Q: How does a small helical binder cover a site where aromatic, water-avoiding side chains lie beside charged ones? The target is a bacterial DUF6922 domain-containing protein, and the design is a 65-residue minibinder.

Target: MNNASQIILYNIFMTLPLFVAQYFWGDNLQEINLEKHAKYIAQTLLERGDTEALNWLFSVFPKQVIKKNLPDLKMSKKSTHFWKIYLS

Starting binder: QSAMEQSMEMLSEFRRKAIENGLSEEEIEEGANWAWLRIKRAILKEAGLLEEAEETQAEEEEDIN

This is the structural model for those sequences.
């Protein structure tokens, strides 16, 4: 049995709530690390996440930290504009 | 609180912040257009019209925008 693969997948989903992980389905979730990939997680949810995923994001990262890092995130101009005002 | 209600609250907060920052009506409308896409998505989800296609086939399109 391939228990190691199941444990790895389980740990990934336990780190990211399922309602958040759905936005990363095409990625290598077993390599996603919240501390190492914080910007990638933030930009993905800010661009495409629903409100529940966004509430989770703001519970993990203070809004002021996200505001400060907005210029470094890879997302559309409309998303950047919206969040710059929302987080001001 | 439903996803639609949460989305409407987010739009309302954006509008308050935009007015406080002195944005023009055009700038407010531009920012609000982004939020409308999310509100539309929340409405479709609550109505059951937006499957979990977000994971399976939504890579193609929530670009009903």
């Amino acid at each position: 049995m391939n228990n190691a693969s199941q444990i790895i997948l389980y740990n990934i989903f336990m780190t990211l709530p399922l309602f958040v992980a759905q936005y990363f389905w095409g990625d290598n979730l077993q390599e996603i690390n919240l501390e190492k990939h914080a910007k990638y997680i933030a930009q993905t949810l800010l661009e495409r996440g629903d409100t529940e995923a966004l509430n989770w994001l703001f519970s993990v990262f203070p809004k002021q930290v996200i505001k400060k890092n907005l210029p470094d995130l890879k997302m559309s101009k409309k998303s950047t504009h919206f969040w710059k005002i929302y987080l001001s | 609180q439903s996803a639609m209600e949460q989305s409407m609250e987010m739009l309302s907060e954006f509008r308050r912040k935009a007015i406080e920052n002195g944005l023009s009506e055009e700038e407010i409308e531009e920012g609000a257009n982004w939020a409308w896409l999310r509100i539309k998505r929340a409405i479709l989800k609550e109505a059951g019209l937006l499957e979990e296609a977000e994971e399976t086939q939504a890579e193609e399109e929530e670009d009903i925008n």

A: It has to bury nonpolar surface without stranding charges away from water or a partner. Every structure and binding outcome here is computed, with nothing measured. Each mutant is built on and compared with the baseline, the best design so far.

Q: In the binder's first helix, Met10 lies against target Leu54, Phe82, Trp83 and Tyr86. What does leucine in place of Met10 do?

A: Predicted binding is about the same, so methionine stays. Leucine loses Leu54 but keeps the aromatic contacts, which may be enough.

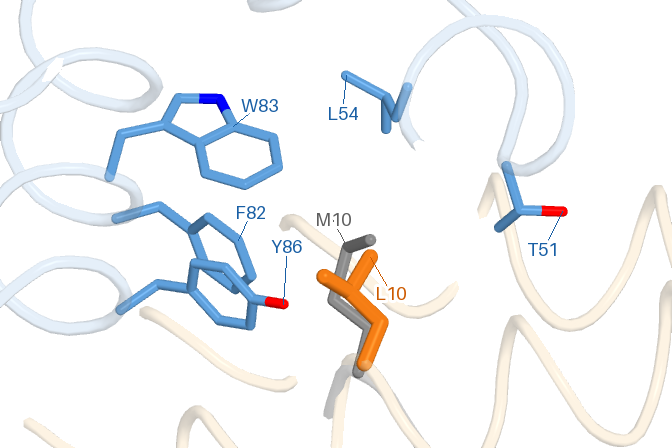
Leucine (orange) in place of Met10 (gray), with target residues in blue, including Leu54, Phe82, Trp83 and Tyr86. Here and below, any dashes link polar atoms that lie close in one sampled model; a bond that most other predictions lack is treated as absent in the text.

Q: And threonine in place of Lys17, which touches target Ile85 and hydrogen-bonds to the Ser88 backbone?

A: That mutant is expected to be a weaker binder. It has no reliable modelled placement, so lost reach is only a possible explanation.

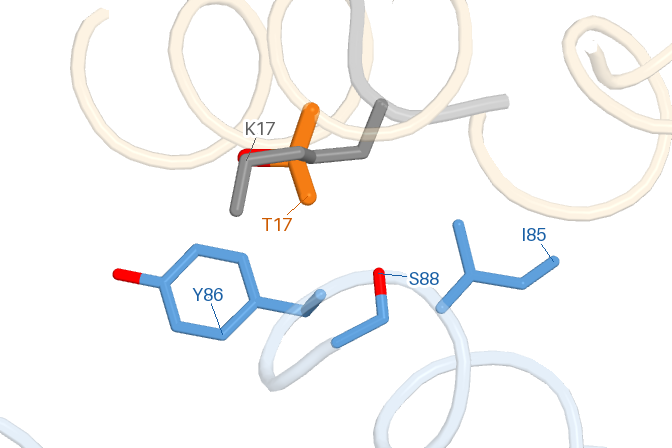
Threonine in place of Lys17, with target Ile85, Tyr86 and Ser88.

Q: What about alanine in place of Ile39, a second-helix residue with no consistent target contact?

A: It is predicted to stabilize the complex and joins the baseline. Alanine grazes target Thr51, and binder Ala42 now meets target Asp50. Less bulk may let the helix settle closer.

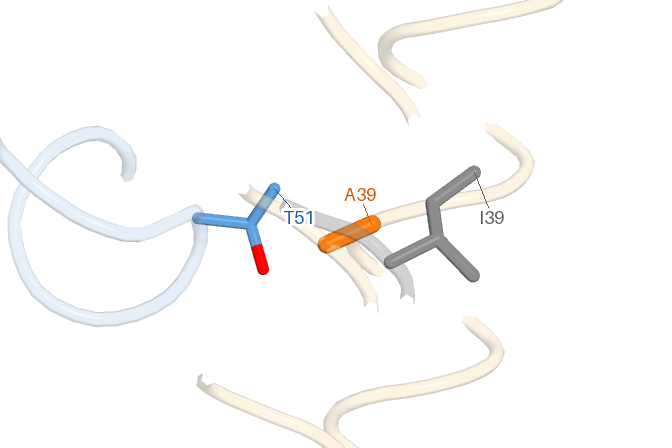
Alanine in place of Ile39, with target Thr51 and the old binder overlaid on the new pose.

Q: Take threonine in place of Arg41 with leucine in place of Ala42. Both originals touch target Asp50, and the arginine hydrogen-bonds to target Tyr23.

A: Together they are predicted to destabilize the complex. Leucine still meets Asp50, but threonine finds no lasting partner. Binder Lys45 loses its salt bridge to Asp50, and binder Glu46 comes near that like charge. Poorer charge pairing is plausible, though neither mutation is isolated.

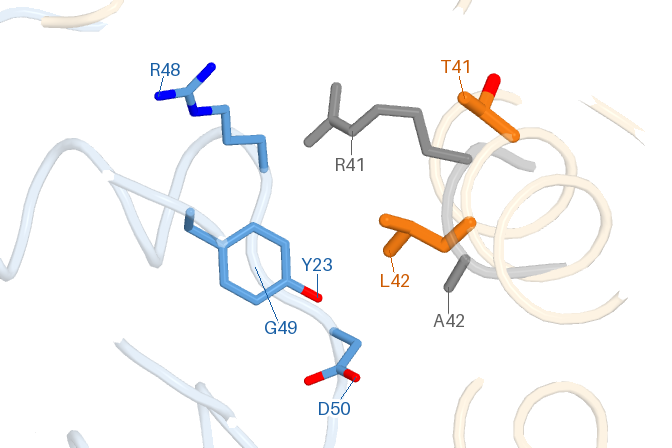
Threonine and leucine in place of Arg41 and Ala42, overlaid on the new pose, with target Tyr23 and Asp50.

Q: And just valine in place of Arg41, beside those same target residues?

A: A weaker binder is expected. Valine makes no consistent contact, and binder Lys45 again loses its salt bridge. This acidic spot seems to suit a long, positive side chain.

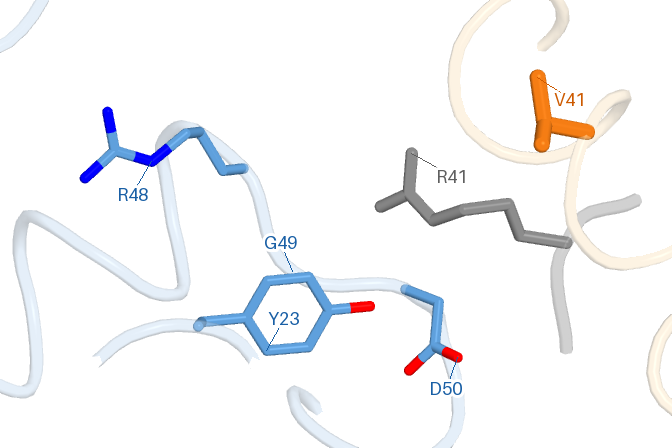
Valine in place of Arg41, with target Tyr23 and Asp50.

Q: Binder Glu30 only brushes target Lys78. How does tyrosine in place of Glu30 fare?

A: The mutation is predicted to destabilize the complex. The ring rests against Lys78, but the bridge from binder Lys45 to target Asp50 disappears, perhaps outweighing that gain.

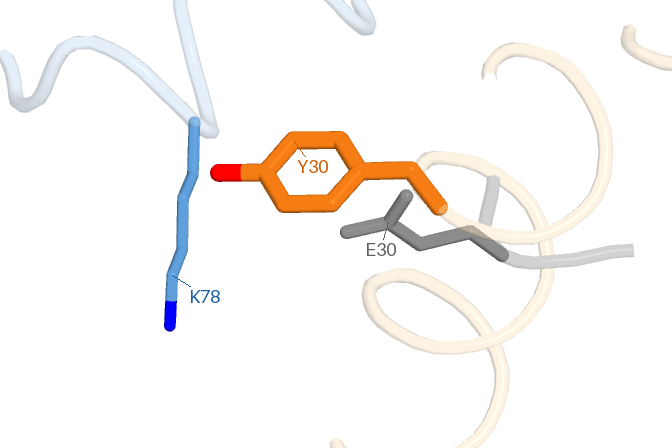
Tyrosine in place of Glu30, with target Lys78.

Q: Consider tyrosine in place of Lys45 with threonine in place of Ile64. The lysine pairs with target Asp50 and hydrogen-bonds to Gln22 and Tyr23; the isoleucine, in the third helix, skims target Glu47 and Ser76.

A: This mutant is expected to be a weaker binder. Tyrosine only grazes Gln22, and threonine has no stable contact. Losing lysine's polar network is a likely cause, but either mutation could contribute.

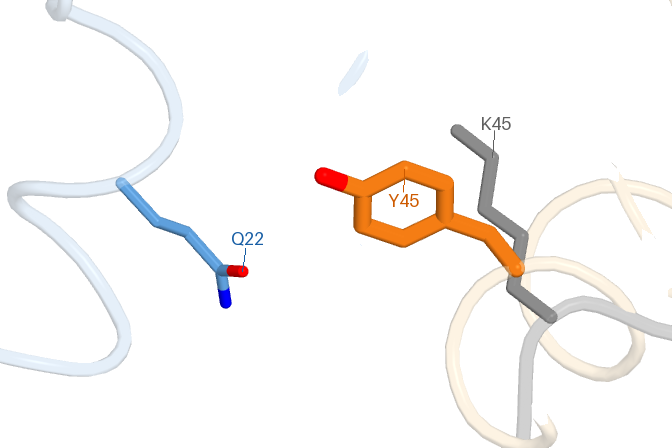
Tyrosine in place of Lys45, overlaid on the new pose, with target Gln22.

Q: What of phenylalanine in place of Asp63, which lightly touches target Lys78?

A: A stronger binder is expected, and it becomes the baseline. Phe63 makes a backbone hydrogen bond to Lys78, while binder Ala39 and Ala42 engage target Thr51. The benefit may come from how the binder sits, since the ring cannot form that bond.

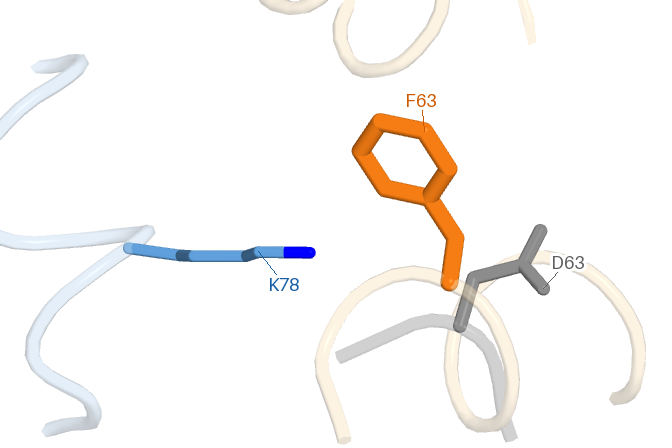
Phenylalanine in place of Asp63, with target Lys78.

Q: How about methionine in place of Phe14 with aspartate in place of Ile64? The ring lies against target Phe82 and Ile85; the isoleucine brushes target Glu47, Ser76, Lys78 and Ser79.

A: The pair is predicted to destabilize the complex greatly. No dependable arrangement emerges, so contacts cannot show which mutation matters.

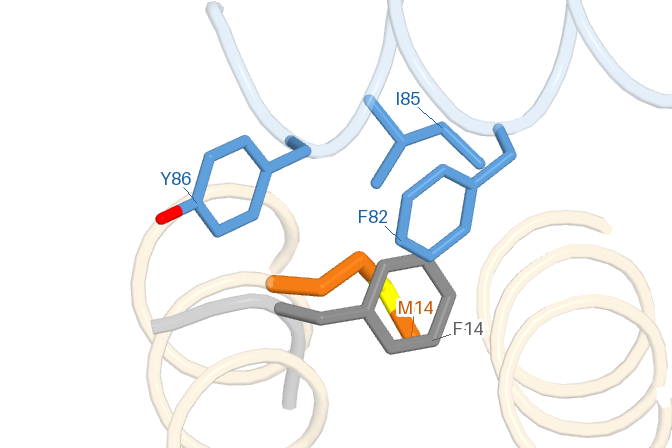
Methionine in place of Phe14, with target Phe82, Ile85 and Tyr86.

Q: And valine alone in place of Phe14, facing target Phe82 and Ile85?

A: It is expected to be a much weaker binder. Its placement is also uncertain, but valine is probably too small to cover this hydrophobic patch.

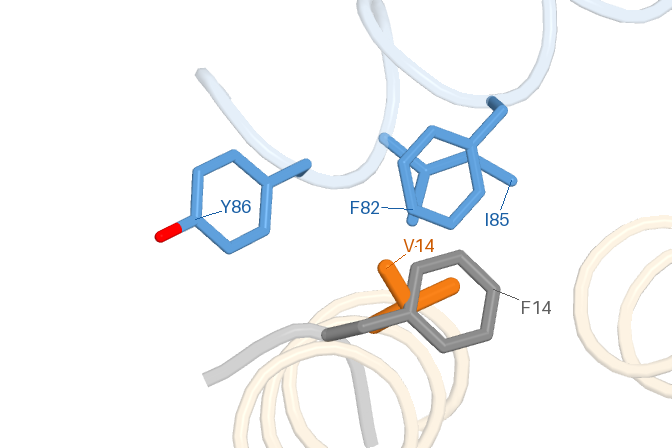
Valine in place of Phe14, with target Phe82, Ile85 and Tyr86.

Q: Binder Gln6 touches target Asn55, and binder Ala42 meets target Asp50 and Thr51. What follows from methionine in place of Gln6 with asparagine in place of Ala42?

A: They are predicted to destabilize the complex. Methionine shifts to target Thr51 and Glu52, asparagine keeps only Asp50, and binder Ala39 loses its backbone hydrogen bond to Thr51. Crowding at position 42 is possible, though the effects are not separated.

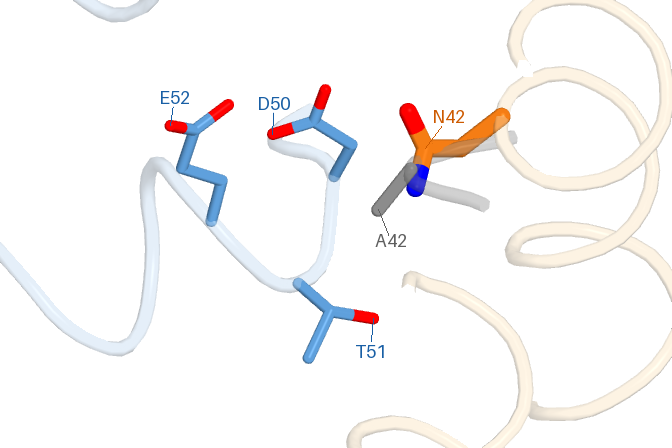
Asparagine in place of Ala42, with target Asp50, Thr51 and Glu52.

Q: What about leucine in place of Ala35, which sits against target Phe82?

A: This mutant is expected to be a stronger binder and is carried forward. Leucine keeps that contact, while binder Met10 gains target Thr51 and binder Phe14 gains target Tyr86. The larger nonpolar group probably fills the space better.

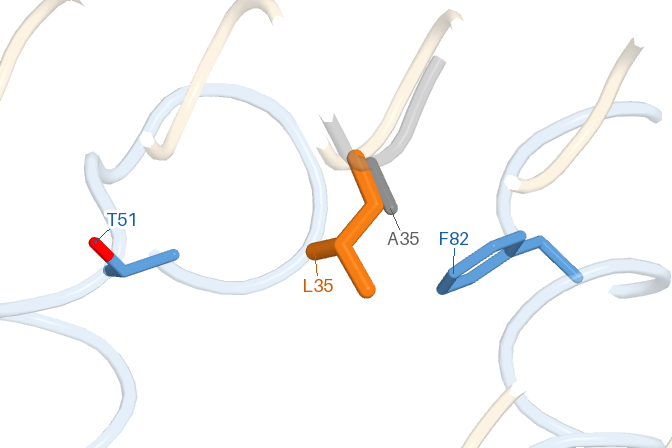
Leucine in place of Ala35, with target Thr51 and Phe82.

Q: And aspartate in place of Glu30, at its glancing contact with target Lys78?

A: Predicted stability is essentially unchanged, and the baseline stands. Aspartate keeps the charge and the faint contact, which likely explains the tie.

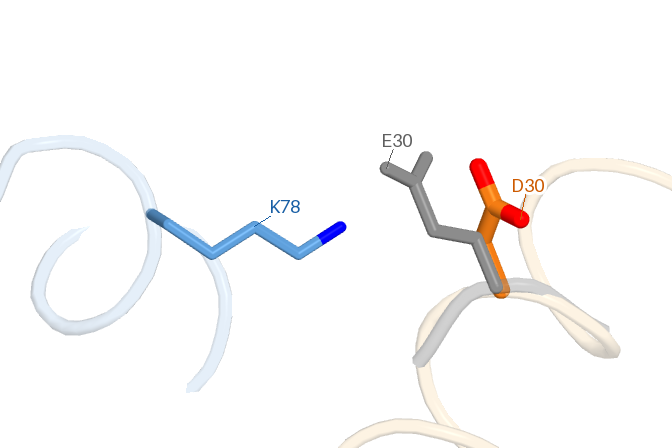
Aspartate in place of Glu30, with target Lys78.

Q: What does lysine do in place of Glu13, which rests on target Tyr86?

A: It is expected to bind about equally well, so glutamate stays. Lysine still meets Tyr86, although near the like charge of target Lys63. Packing may matter more than charge here.

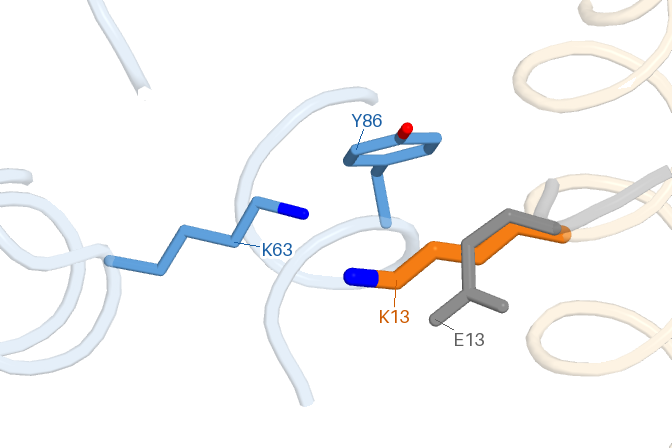
Lysine in place of Glu13, with target Lys63 and Tyr86.

Q: And asparagine in place of Leu35, against target Phe82?

A: A far weaker binder is expected. Asparagine still touches the ring, but binder Met10 loses target Thr51 and binder Lys17 loses target Tyr86. Since asparagine is near leucine's size, burying a polar amide is the likely cost.

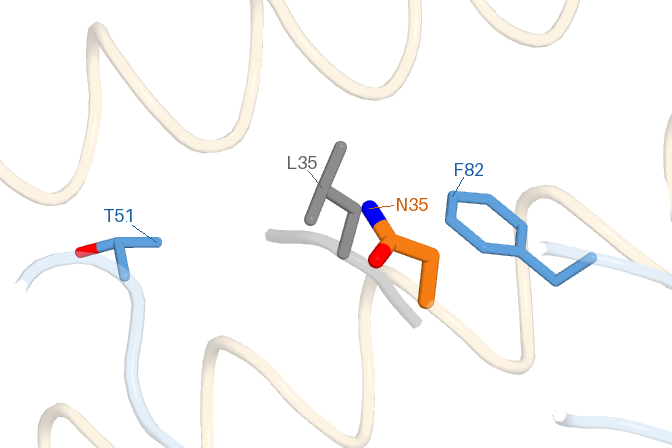
Asparagine in place of Leu35, with target Thr51 and Phe82.

Q: Take tyrosine in place of Glu30 with isoleucine in place of Glu60. Those glutamates graze target Lys78 and Arg48, respectively.

A: The combination is predicted to stabilize the complex and is kept. Tyrosine brushes Lys78, and isoleucine skims target Glu47 and Arg48. Binder Trp34 regains target Trp83, and binder Arg38 changes backbone partners. These contacts offer no clear explanation. Tyrosine alone is unfavorable on an earlier baseline, but isoleucine is never assessed alone, so the credit goes to the pair.

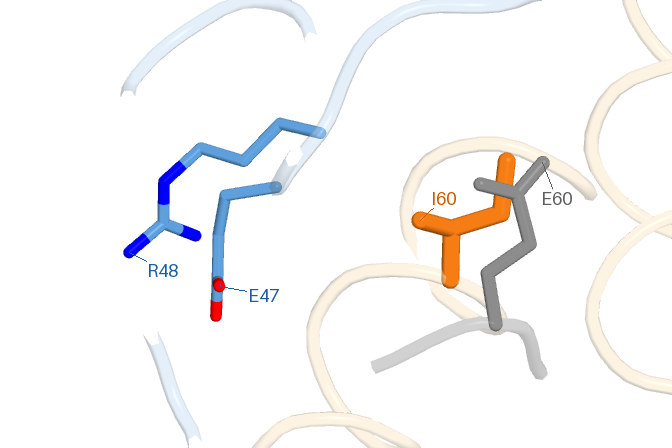
Isoleucine in place of Glu60, with target Glu47 and Arg48.

Q: Which design comes out best overall?

A: That last mutant, carrying Tyr30, Leu35, Ala39, Ile60 and Phe63. It is expected to be a much stronger binder than the start, and its interface is modelled with confidence.

Final binder: QSAMEQSMEMLSEFRRKAIENGLSEEEIEYGANWLWLRAKRAILKEAGLLEEAEETQAEIEEFIN

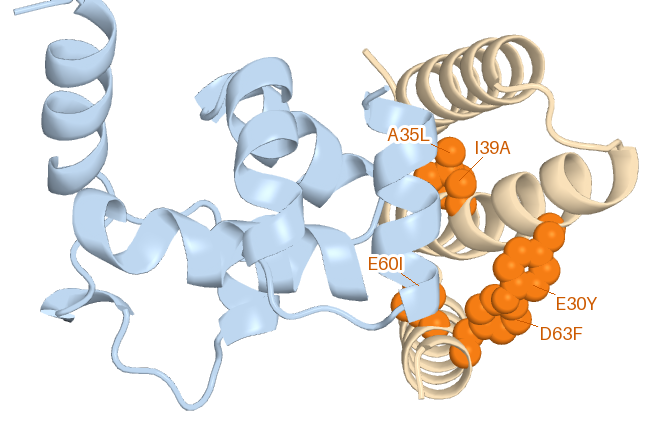
The final complex, with the target pale blue, the binder pale orange and side chains that differ from the start as orange spheres.

Q: What does this target want from a binder?

A: The predictions favor nonpolar cover over target Phe82, Trp83, Ile85 and Tyr86. On the binder, that means a large ring at 14, leucine at 35 and methionine or leucine at 10, alongside the unvaried Trp34. They also favor long, positive side chains: binder Arg41 and Lys45 around target Asp50, and binder Lys17 reaching target Ser88.

Small residues appear to suit binder positions 39 and, less certainly, 42. Phenylalanine is preferred to aspartate at 63, while 13 tolerates a charge reversal. The changes to avoid, by these predictions, are shrinking Phe14, putting a polar group at 35 and removing the positive partners of target Asp50.